# Design review: an antibody Fv against Buchnera aphidicola CyaY

Target, the iron-sulfur cluster assembly protein CyaY: MHDIMFHKKIKKTLSTIEEVLNNNNKNIDFDYLLLDNMLEITFSNNKKIILTSQIFLKQLWIATSNQGYHLLYKKRTWICIRSKKTIKKILKKEFFIQTNYLFKLNLLNNI

Starting design: VH: QVQLQQSGSELVRPGASVKLSCKASGYTYTSDIMHWVKQRPGQGLEWIGTIFIFFGITYYDEKFKNKATLTVDTSSSTAFMQLSSLTSEDSAVYFCTRPFRKRRSKVAREYWGQGTLVTVSA VL: QAVVTQESALTTSPGETVTLTCRSSTGAIGEYYSVNWVQEKPDHFFTGLIGDTSTRYPGVPARFSGSLIGHKAALTITGAQTEDESVYFCALVLSSYKVFGGGTKLTVL

Here is the predicted structure of the unmutated complex.
Amino acid sequence: MHDIMFHKKIKKTLSTIEEVLNNNNKNIDFDYLLLDNMLEITFSNNKKIILTSQIFLKQLWIATSNQGYHLLYKKRTWICIRSKKTIKKILKKEFFIQTNYLFKLNLLNNI
Amino acid sequence: QVQLQQSGSELVRPGASVKLSCKASGYTYTSDIMHWVKQRPGQGLEWIGTIFIFFGITYYDEKFKNKATLTVDTSSSTAFMQLSSLTSEDSAVYFCTRPFRKRRSKVAREYWGQGTLVTVSA
Amino acid sequence: QAVVTQESALTTSPGETVTLTCRSSTGAIGEYYSVNWVQEKPDHFFTGLIGDTSTRYPGVPARFSGSLIGHKAALTITGAQTEDESVYFCALVLSSYKVFGGGTKLTVL
């Protein structure tokens, strides 16, 4: 994947996750900032999820209080190198841990 | 209001190391991002790297990967930059910069510290 | 690696419209990149102006606007004021990395 295509995919991915957050914030107290191609999510317990990219490795990185994830874009989705879990599965779990609410993640099907 | 207070100026010899600090104050709703920037006279600005204070995760410009080390003390919310193997090329003013926003605002403003002058002299 | 180029100096007068530009050596600044604009006043007083190419930060005067013009990013000051005399830097945001331009010294006479 060329650097420009990776950058475009990261921007699409982060904006899609921002939309997911907007669609799921009705009764859940969390906050986020999308800035400088980085997405930071802060929950009411002050725990964070940070999504960034590593352009030299062509990886999406997700940092949480539980663990870090390094993902490669394969088969039209982001897949964790170590666990083989998709970004959708990872975020469903991590959002549930912090909120006790099952987020609707259907938008992540089209990244 | 929001302030980024940086440590005082440094006069150091070639080959030495120096550790600069940056502490945020007056700040209740914020991003966890801290950037470090170098300014040499007449040469504009260079981004050195970024640290995420909560997790201690770092990103560096390739030029600074073996020069700068970014760290954080989470108990005091203080960020640090260590510069190693100093040469005259490292003589500059170094800034920390951090986005600030009110909670739930989608727009942040970037705040800058006052700068720390480092002078490398034989 | 990217080199970001700005005009070294520009001169304008109070009330005039002036446009500062920012160009990347790696190609057009378009849908793939974001640009931040920062103002430096004397004694290293830096203030962020524009993020994500066109988003004016809170508290920044409405006369400042960011845009794309062709393959360049642009900072436009509509109705320049004497207090706008400053050095202006653009920063190209490339994934998690930033590259600054050399800065434009704006003189308002």
């Amino acid at each position: 994947m060329h650097d420009i295509m990776f950058h475009k995919k990261i921007k699409k991915t982060l904006s899609t996750i921002e939309e997911v957050l907007n669609n799921n914030n009705k009764n859940i107290d969390f906050d986020y900032l999308l800035l400088d191609n980085m997405l930071e999510i802060t929950f009411s317990n002050n725990k964070k999820i940070i999504l960034t990219s590593q352009i030299f490795l062509k990886q999406l990185w997700i940092a949480t209080s539980n663990q870090g994830y390094h993902l490669l874009y394969k088969k039209r989705t982001w897949i964790c190198i170590r666990s083989k879990k998709t970004i959708k599965k990872i975020l469903k779990k991590e959002f549930f841990i912090q909120t006790n609410y099952l987020f609707k993640l259907n938008l992540l099907n089209n990244i | 209001q929001v302030q980024l207070q940086q440590s005082g100026s440094e006069l150091v010899r070639p080959g030495a190391s120096v550790k600069l600090s940056c502490k945020a104050s007056g700040y209740t709703y914020t991003s966890d991002i801290m950037h470090w920037v170098k300014q040499r006279p007449g040469q504009g600005l260079e981004w050195i790297g970024t640290i995420f204070i909560f997790f201690g995760i770092t990103y560096y410009d390739e030029k600074f990967k073996n020069k700068a080390t970014l760290t954080v003390d989470t108990s005091s919310s203080t960020a640090f930059m260590q510069l190693s193997s100093l040469t005259s090329e490292d003589s500059a003013v170094y800034f920390c910069t951090r986005p600030f926003r009110k909670r739930r605002s989608k727009v942040a403003r970037e705040y800058w510290g006052q700068g720390t002058l480092v002078t490398v002299s034989a | 690696q990217a080199v970001v180029t700005q005009e070294s100096a520009l001169t304008t007068s109070p009330g005039e419209t002036v446009t500062l530009t920012c160009r990347s050596s790696t190609g057009a600044i378009g849908e793939y990149y974001s640009v931040n604009w920062v103002q430096e006043k004397p004694d290293h007083f830096f203030t962020g102006l524009i993020g994500d190419t066109s988003t004016r930060y809170p508290g920044v005067p409405a006369r400042f606007s960011g845009s794309l013009i062709g393959h360049k990013a642009a900072l436009t000051i509509t109705g320049a004021q004497t207090e706008d005399e400053s050095v202006y830097f653009c920063a190209l945001v490339l994934s998690s990395y930033k590259v600054f331009g050399g800065g434009t010294k704006l003189t308002v006479l």

The site covers CyaY's β-sheet, adjoining loops and part of its N-terminal helix. The heavy chain (HC) lies over hydrophobic sheet residues bordered by charged ones, while the light chain (LC) meets the loops and helix. Binder residues carry HC or LC, all others belong to the target, and numbering is sequential along each chain. All structures and outcomes here are computed, not measured.

Each mutant is made from and compared with the working design, initially the starting sequence.

## 1. HC D32K, LC Y32R and LC V93I

HC Asp32 touches Lys48 and hydrogen-bonds through its backbone to the similarly charged Glu40. LC Tyr32 rests against Ile4 and Lys8, and LC Val93 against Asp36.

Predicted binding is reduced, and the mutant is dropped. HC Lys32 and LC Ile93 keep their predecessors' partners, while LC Arg32 loses Lys8. Positive charges near target lysines may be unfavorable, though neither is tested alone.

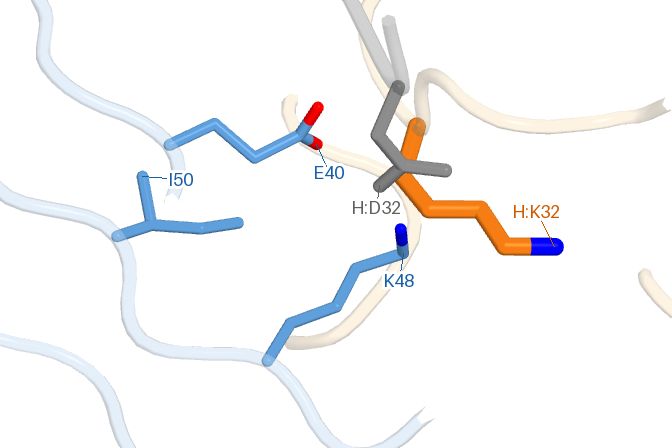
HC D32K, with the old side chain gray, the new one orange, and target Glu40, Lys48 and Ile50 blue. The close-ups each come from a single predicted structure, whose polar contacts are dashed; the description keeps to bonds found in a majority of the models.

## 2. HC R104K and LC Y33A

HC Arg104 hydrogen-bonds to the Phe30 backbone and, through its own backbone, to Asp31. LC Tyr33 only grazes His7 and Lys11.

With predicted binding essentially unchanged, neither substitution is kept. HC Lys104 retains the Phe30 bond and trades the Asp31 bond for contacts with Asn25 and Tyr32, perhaps an even exchange. LC Ala33 remains peripheral.

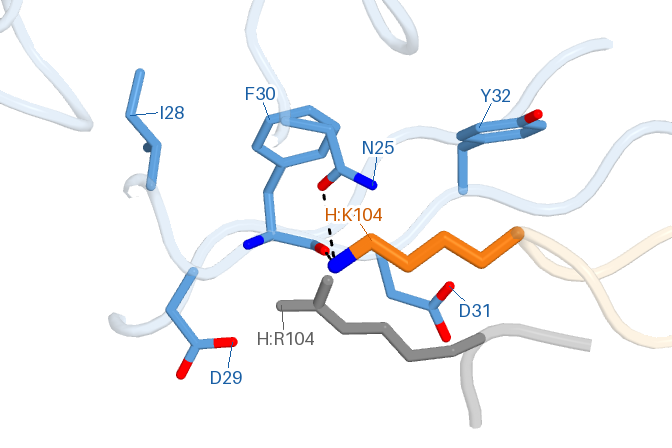
HC R104K beside target Asn25, Phe30, Asp31 and Tyr32.

## 3. HC D32R, LC Y32F and LC Y33V

HC Asp32 sits by Glu40 and Lys48. On the helix, LC Tyr32 contacts Ile4 and Lys8, while LC Tyr33 hardly engages.

Predicted binding is much weaker, so the working design stands. The mutant cannot be placed reliably on the target, leaving no contacts to explain the loss. It does share with mutant 1 a positive charge at HC position 32.

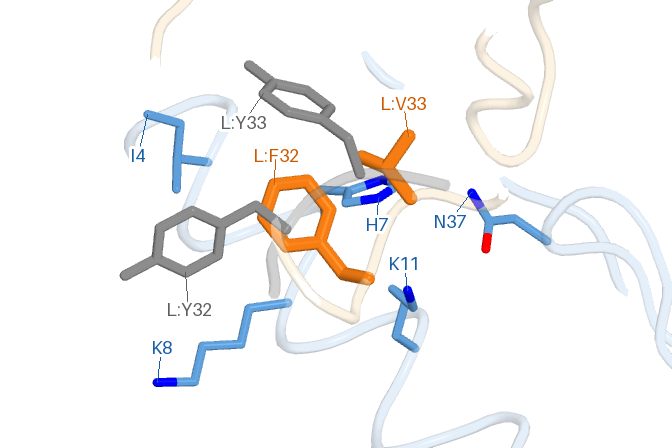
LC Y32F and Y33V, overlaid on the earlier design's pose near target Ile4, His7, Lys8 and Lys11.

## 4. HC I57L

HC Ile57, in CDR-H2, makes only glancing contact with Ala63.

The substitution leaves predicted binding about unchanged and is not adopted. HC Leu57 lies against Gln54, but moving the side chain's branch point apparently offers little here.

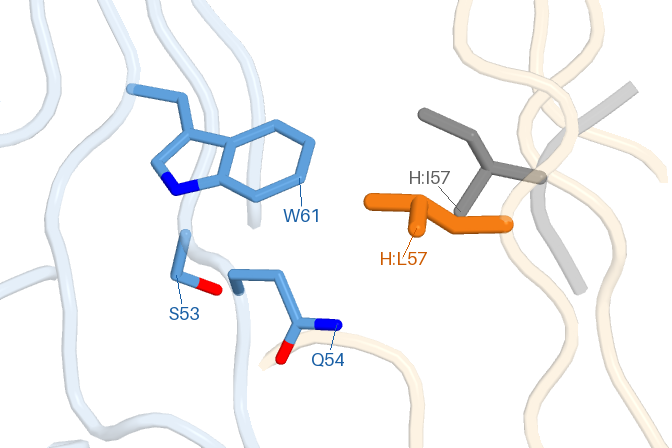
HC I57L near target Ser53, Gln54 and Trp61, with the old binder overlaid on the new pose.

## 5. LC Y32L

The ring of LC Tyr32, in CDR-L1, leans on Ile4 and Lys8.

Predicted binding is effectively unchanged, and tyrosine stays. LC Leu32 keeps Ile4 and gives up Lys8, suggesting that an aliphatic side chain can stand in for the ring.

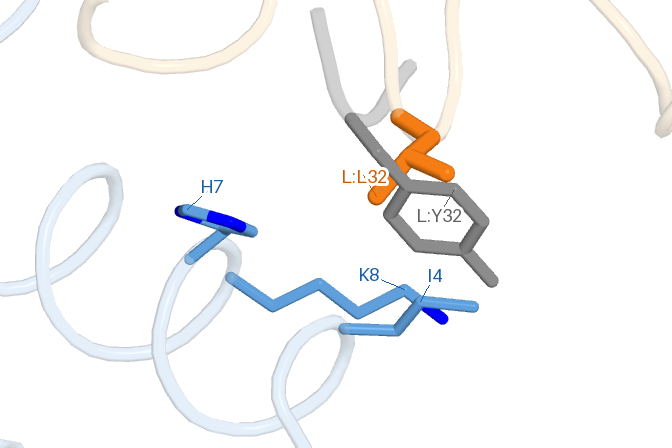
LC Y32L beside target Ile4, His7 and Lys8.

## 6. HC R103Y

HC Arg103, in CDR-H3, forms a salt bridge with Asp29 and touches Asp31.

The mutant is set aside with predicted binding roughly unchanged. HC Tyr103 instead meets Leu33, while HC Arg104 gains contacts with Phe30 and the Ile28 backbone. These may compensate for the lost salt bridge.

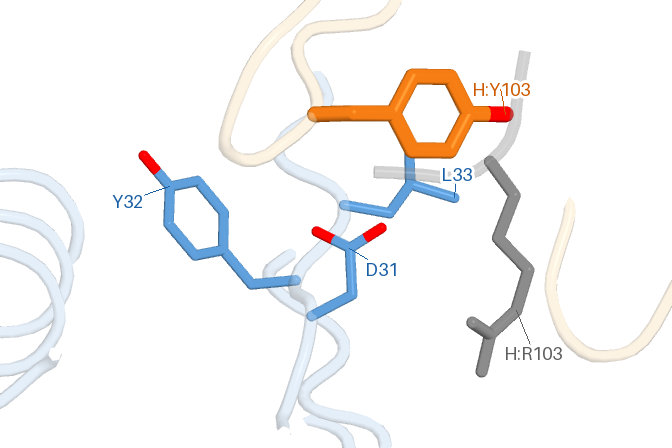
HC R103Y near target Asp31, Tyr32 and Leu33, with the old binder overlaid on the new pose.

## 7. HC F55A and LC Y97M

HC Phe55 covers Lys48, Ile50, Ala63 and Thr64. LC Tyr97 hydrogen-bonds to Gln54 and contacts Ile55 and Phe56.

Predicted binding is about unchanged, and neither substitution goes forward. HC Ala55 scarcely reaches Ala63, and LC Met97 keeps only Phe56. New contacts from HC Phe54 to Ser65 and LC Tyr32 to Lys8 may help, but do not fully explain this tolerance.

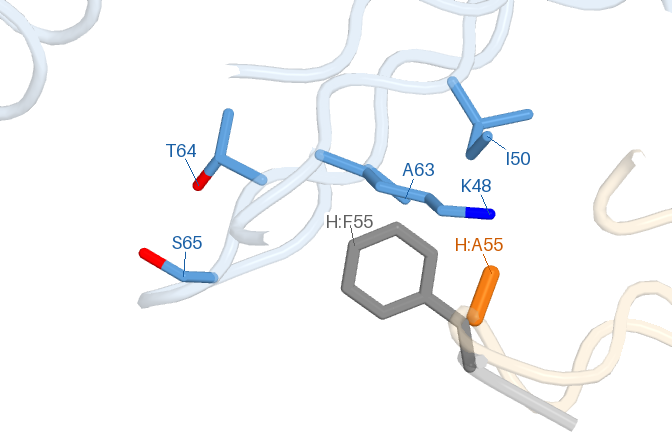
HC F55A beside target Lys48, Ile50, Ala63 and Thr64.

## 8. HC S31N and LC E31K

HC Ser31 hydrogen-bonds to Glu40, and LC Glu31 lies at the fringe of Lys8 and Lys11.

The pair gives weaker predicted binding and is discarded. HC Asn31 still bonds to Glu40, LC Lys31 brushes Lys11, and HC Phe52 loses Met38. Either the charge reversal beside target lysines or a shift around the larger asparagine could be responsible.

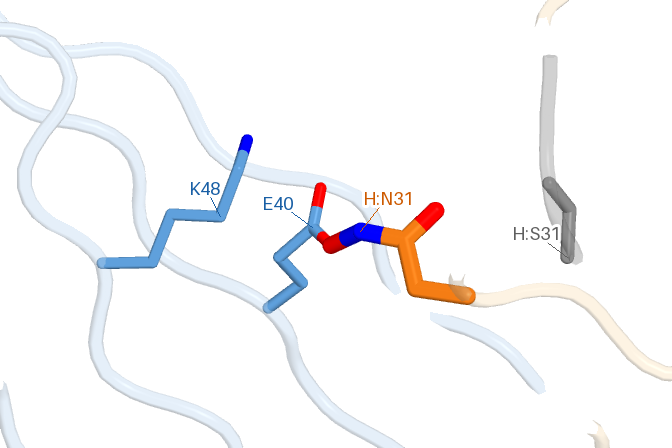
HC S31N near target Glu40 and Lys48, with the old binder overlaid on the new pose.

## 9. HC R101K

HC Arg101, in CDR-H3, forms a salt bridge with Asp31 and lies against Leu33.

Predicted binding is greatly improved, and this mutant becomes the working design. HC Lys101 preserves those interactions and adds a hydrogen bond to the backbone of target Tyr32, while HC Pro99 also reaches Leu33. Lysine's compact ammonium group probably serves the carboxylate and backbone together more easily than arginine's broad guanidinium.

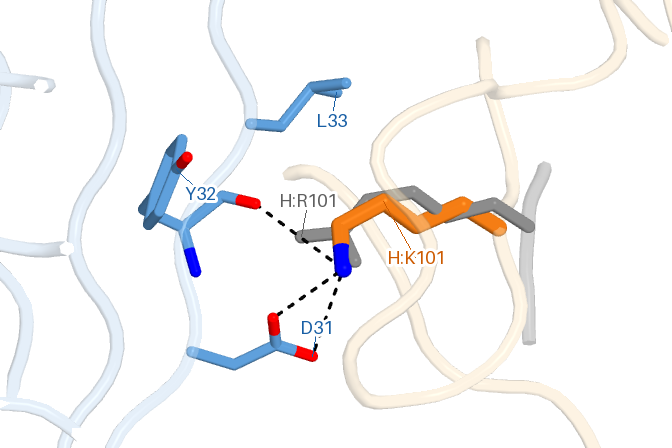
HC R101K beside target Asp31, Tyr32 and Leu33.

## 10. HC D32P, HC K101R and HC R104G

HC Asp32 contacts Glu40, Lys48 and Ile50. HC Lys101 engages Asp31, Tyr32 and Leu33, and HC Arg104 bonds to Phe30 and Asp31.

Together the substitutions greatly reduce predicted binding and are rejected. HC Arg101 gains a salt bridge to Glu40 but loses the Tyr32 bond, and HC Gly104 loses Phe30. HC Pro32 touches Met38, Glu40 and Ile50, but neither it nor HC Ser31 hydrogen-bonds to Glu40. The reversion likely costs something, and proline's missing amide hydrogen and glycine's flexibility may add to it.

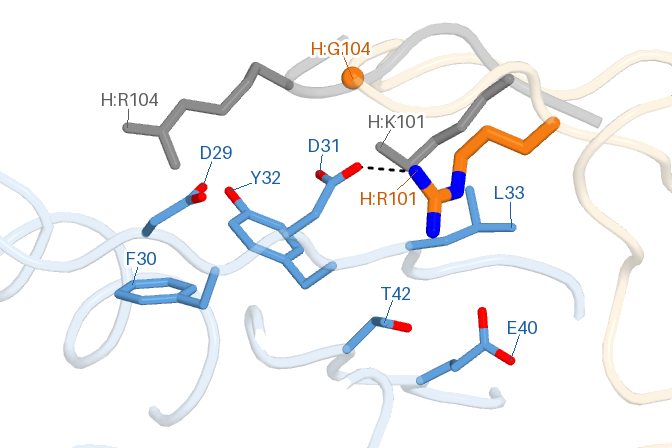
HC K101R and R104G among target Phe30, Asp31, Tyr32, Leu33 and Glu40.

## 11. HC I57L and LC Y32L

In the working design, HC Ile57 touches Trp61 and LC Tyr32 touches Ile4.

Predicted binding is stronger, and both leucines are carried forward. HC Leu57 stays on Trp61, while LC Leu32 settles against Asp3, Ile4 and His7, possibly a closer fit to the helix. Each was neutral alone before HC R101K, so the gain may depend on their pairing or on that background.

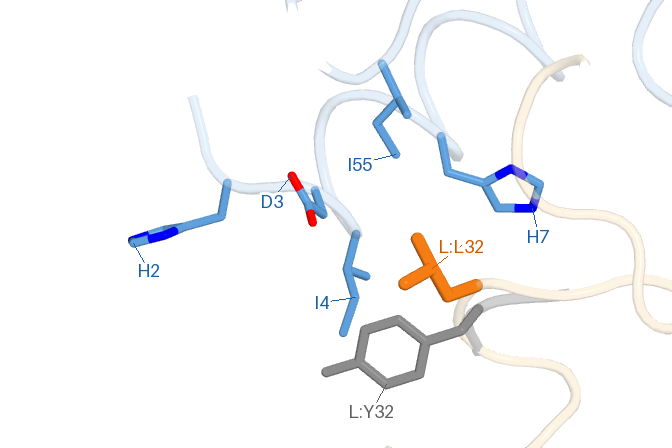
LC Y32L beside target Asp3, Ile4 and His7.

## 12. HC K102Q, HC S105G and LC L32G

HC Lys102 and HC Ser105 only skim Asp31 and Tyr32, respectively. LC Leu32 contacts Asp3, Ile4 and His7.

Far weaker predicted binding rules this mutant out. HC Gln102 remains marginal, HC Gly105 has no lasting contact, and LC Gly32 makes just a backbone hydrogen bond to His7. Lost helix packing is a plausible cause, although the glycines may also loosen both loops.

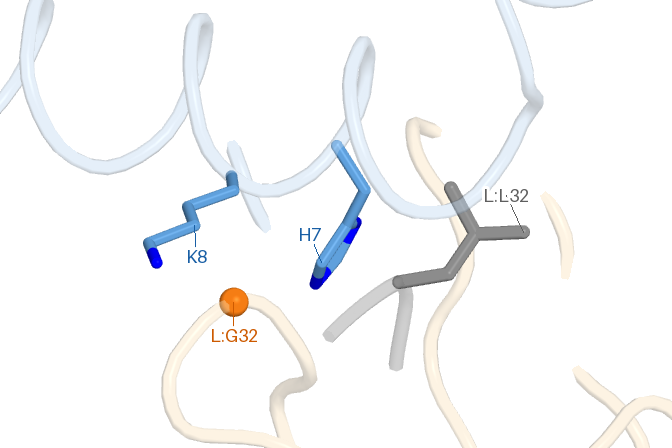
LC L32G near target His7 and Lys8, with the old binder overlaid on the new pose.

## 13. HC F52L, HC L57V and LC Y97G

HC Phe52 spans Met38, Ile50 and Thr52, HC Leu57 meets Trp61, and LC Tyr97 engages Gln54 and Phe56.

Predicted binding is sharply reduced, and nothing is kept. HC Leu52 reaches only Ile50, HC Val57 retains Trp61, and LC Gly97 disengages. Shrinking these side chains probably leaves too much hydrophobic surface uncovered, though their individual costs are unknown.

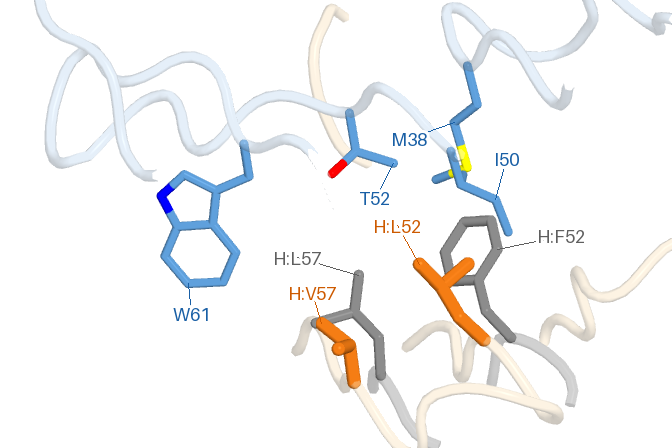
HC F52L and L57V beside target Met38, Ile50, Thr52 and Trp61.

## 14. HC D32S, HC T58I and HC E110I

HC Asp32 touches Lys48, and its backbone bond to Glu40 holds like charges close together. HC Thr58 and HC Glu110 have no persistent target contact.

Predicted binding is improved, and all three substitutions join the working design. HC Ser32 keeps the backbone bond and adds a side-chain hydrogen bond to Glu40, while neither isoleucine engages the target. Replacing repulsion with a hydrogen bond is the likeliest explanation, but the isoleucines could contribute indirectly.

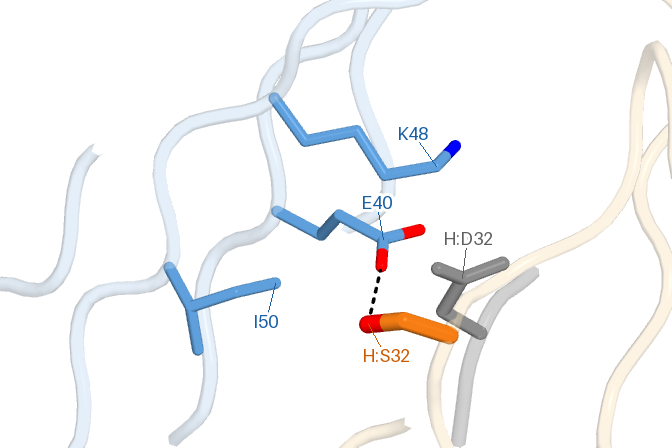
HC D32S beside target Glu40, Lys48 and Ile50.

## 15. HC F55D and LC S95Y

HC Phe55 lies across Lys48, Ile50, Ala63 and Thr64. LC Ser95 hydrogen-bonds with Asn37, Ser53 and Ile55.

This mutant's predicted binding is much weaker, and it is not retained. HC Asp55 only grazes Ala63. LC Tyr95 presses against Phe6, Asn37, Ser53 and Ile55 without serine's hydrogen bonds. Since mutant 7 tolerates losing the HC Phe55 ring, the broken polar network or a carboxylate near hydrophobic surface seems the likelier cause.

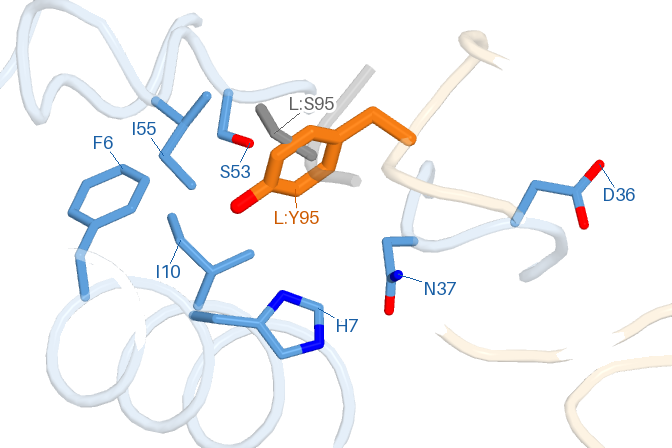
LC S95Y among target Phe6, Asn37, Ser53 and Ile55.

## The final design and what CyaY wants

Mutant 14 is the best overall, with far stronger predicted binding than the start. It carries HC D32S, I57L, T58I, R101K and E110I, plus LC Y32L.

Final design: VH: QVQLQQSGSELVRPGASVKLSCKASGYTYTSSIMHWVKQRPGQGLEWIGTIFIFFGLIYYDEKFKNKATLTVDTSSSTAFMQLSSLTSEDSAVYFCTRPFKKRRSKVARIYWGQGTLVTVSA VL: QAVVTQESALTTSPGETVTLTCRSSTGAIGELYSVNWVQEKPDHFFTGLIGDTSTRYPGVPARFSGSLIGHKAALTITGAQTEDESVYFCALVLSSYKVFGGGTKLTVL

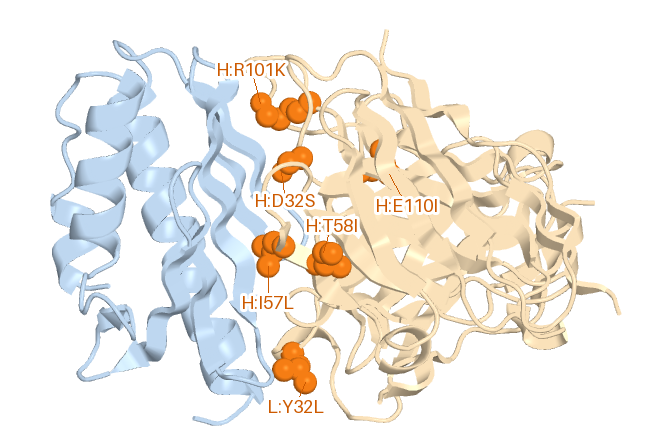
The final complex, with the target pale blue, the binder pale orange and side chains that differ from the start as orange spheres.

The predictions most clearly favor lysine at HC 101, linking Asp31 with the target Tyr32 backbone. Evidence from combined substitutions points to small hydroxyl side chains at HC 31 and 32 for Glu40, and at LC 95 for Ser53 and its neighbors. It also supports an aromatic ring at HC 52 over Met38 and Ile50, leucine at HC 57 on Trp61, and leucine at LC 32 against the helix. HC Tyr59 on Thr52 and LC Lys98 on Asp36 also support the modelled interface but remain untested.

HC 55, 103 and 104 and LC 33 and 97 tolerate some replacements. The predictions disfavor mutants with positive charge at HC 32 or LC 31 and 32, proline at HC 32, aspartate at HC 55 together with bulk at LC 95, or glycine in place of a contacting side chain.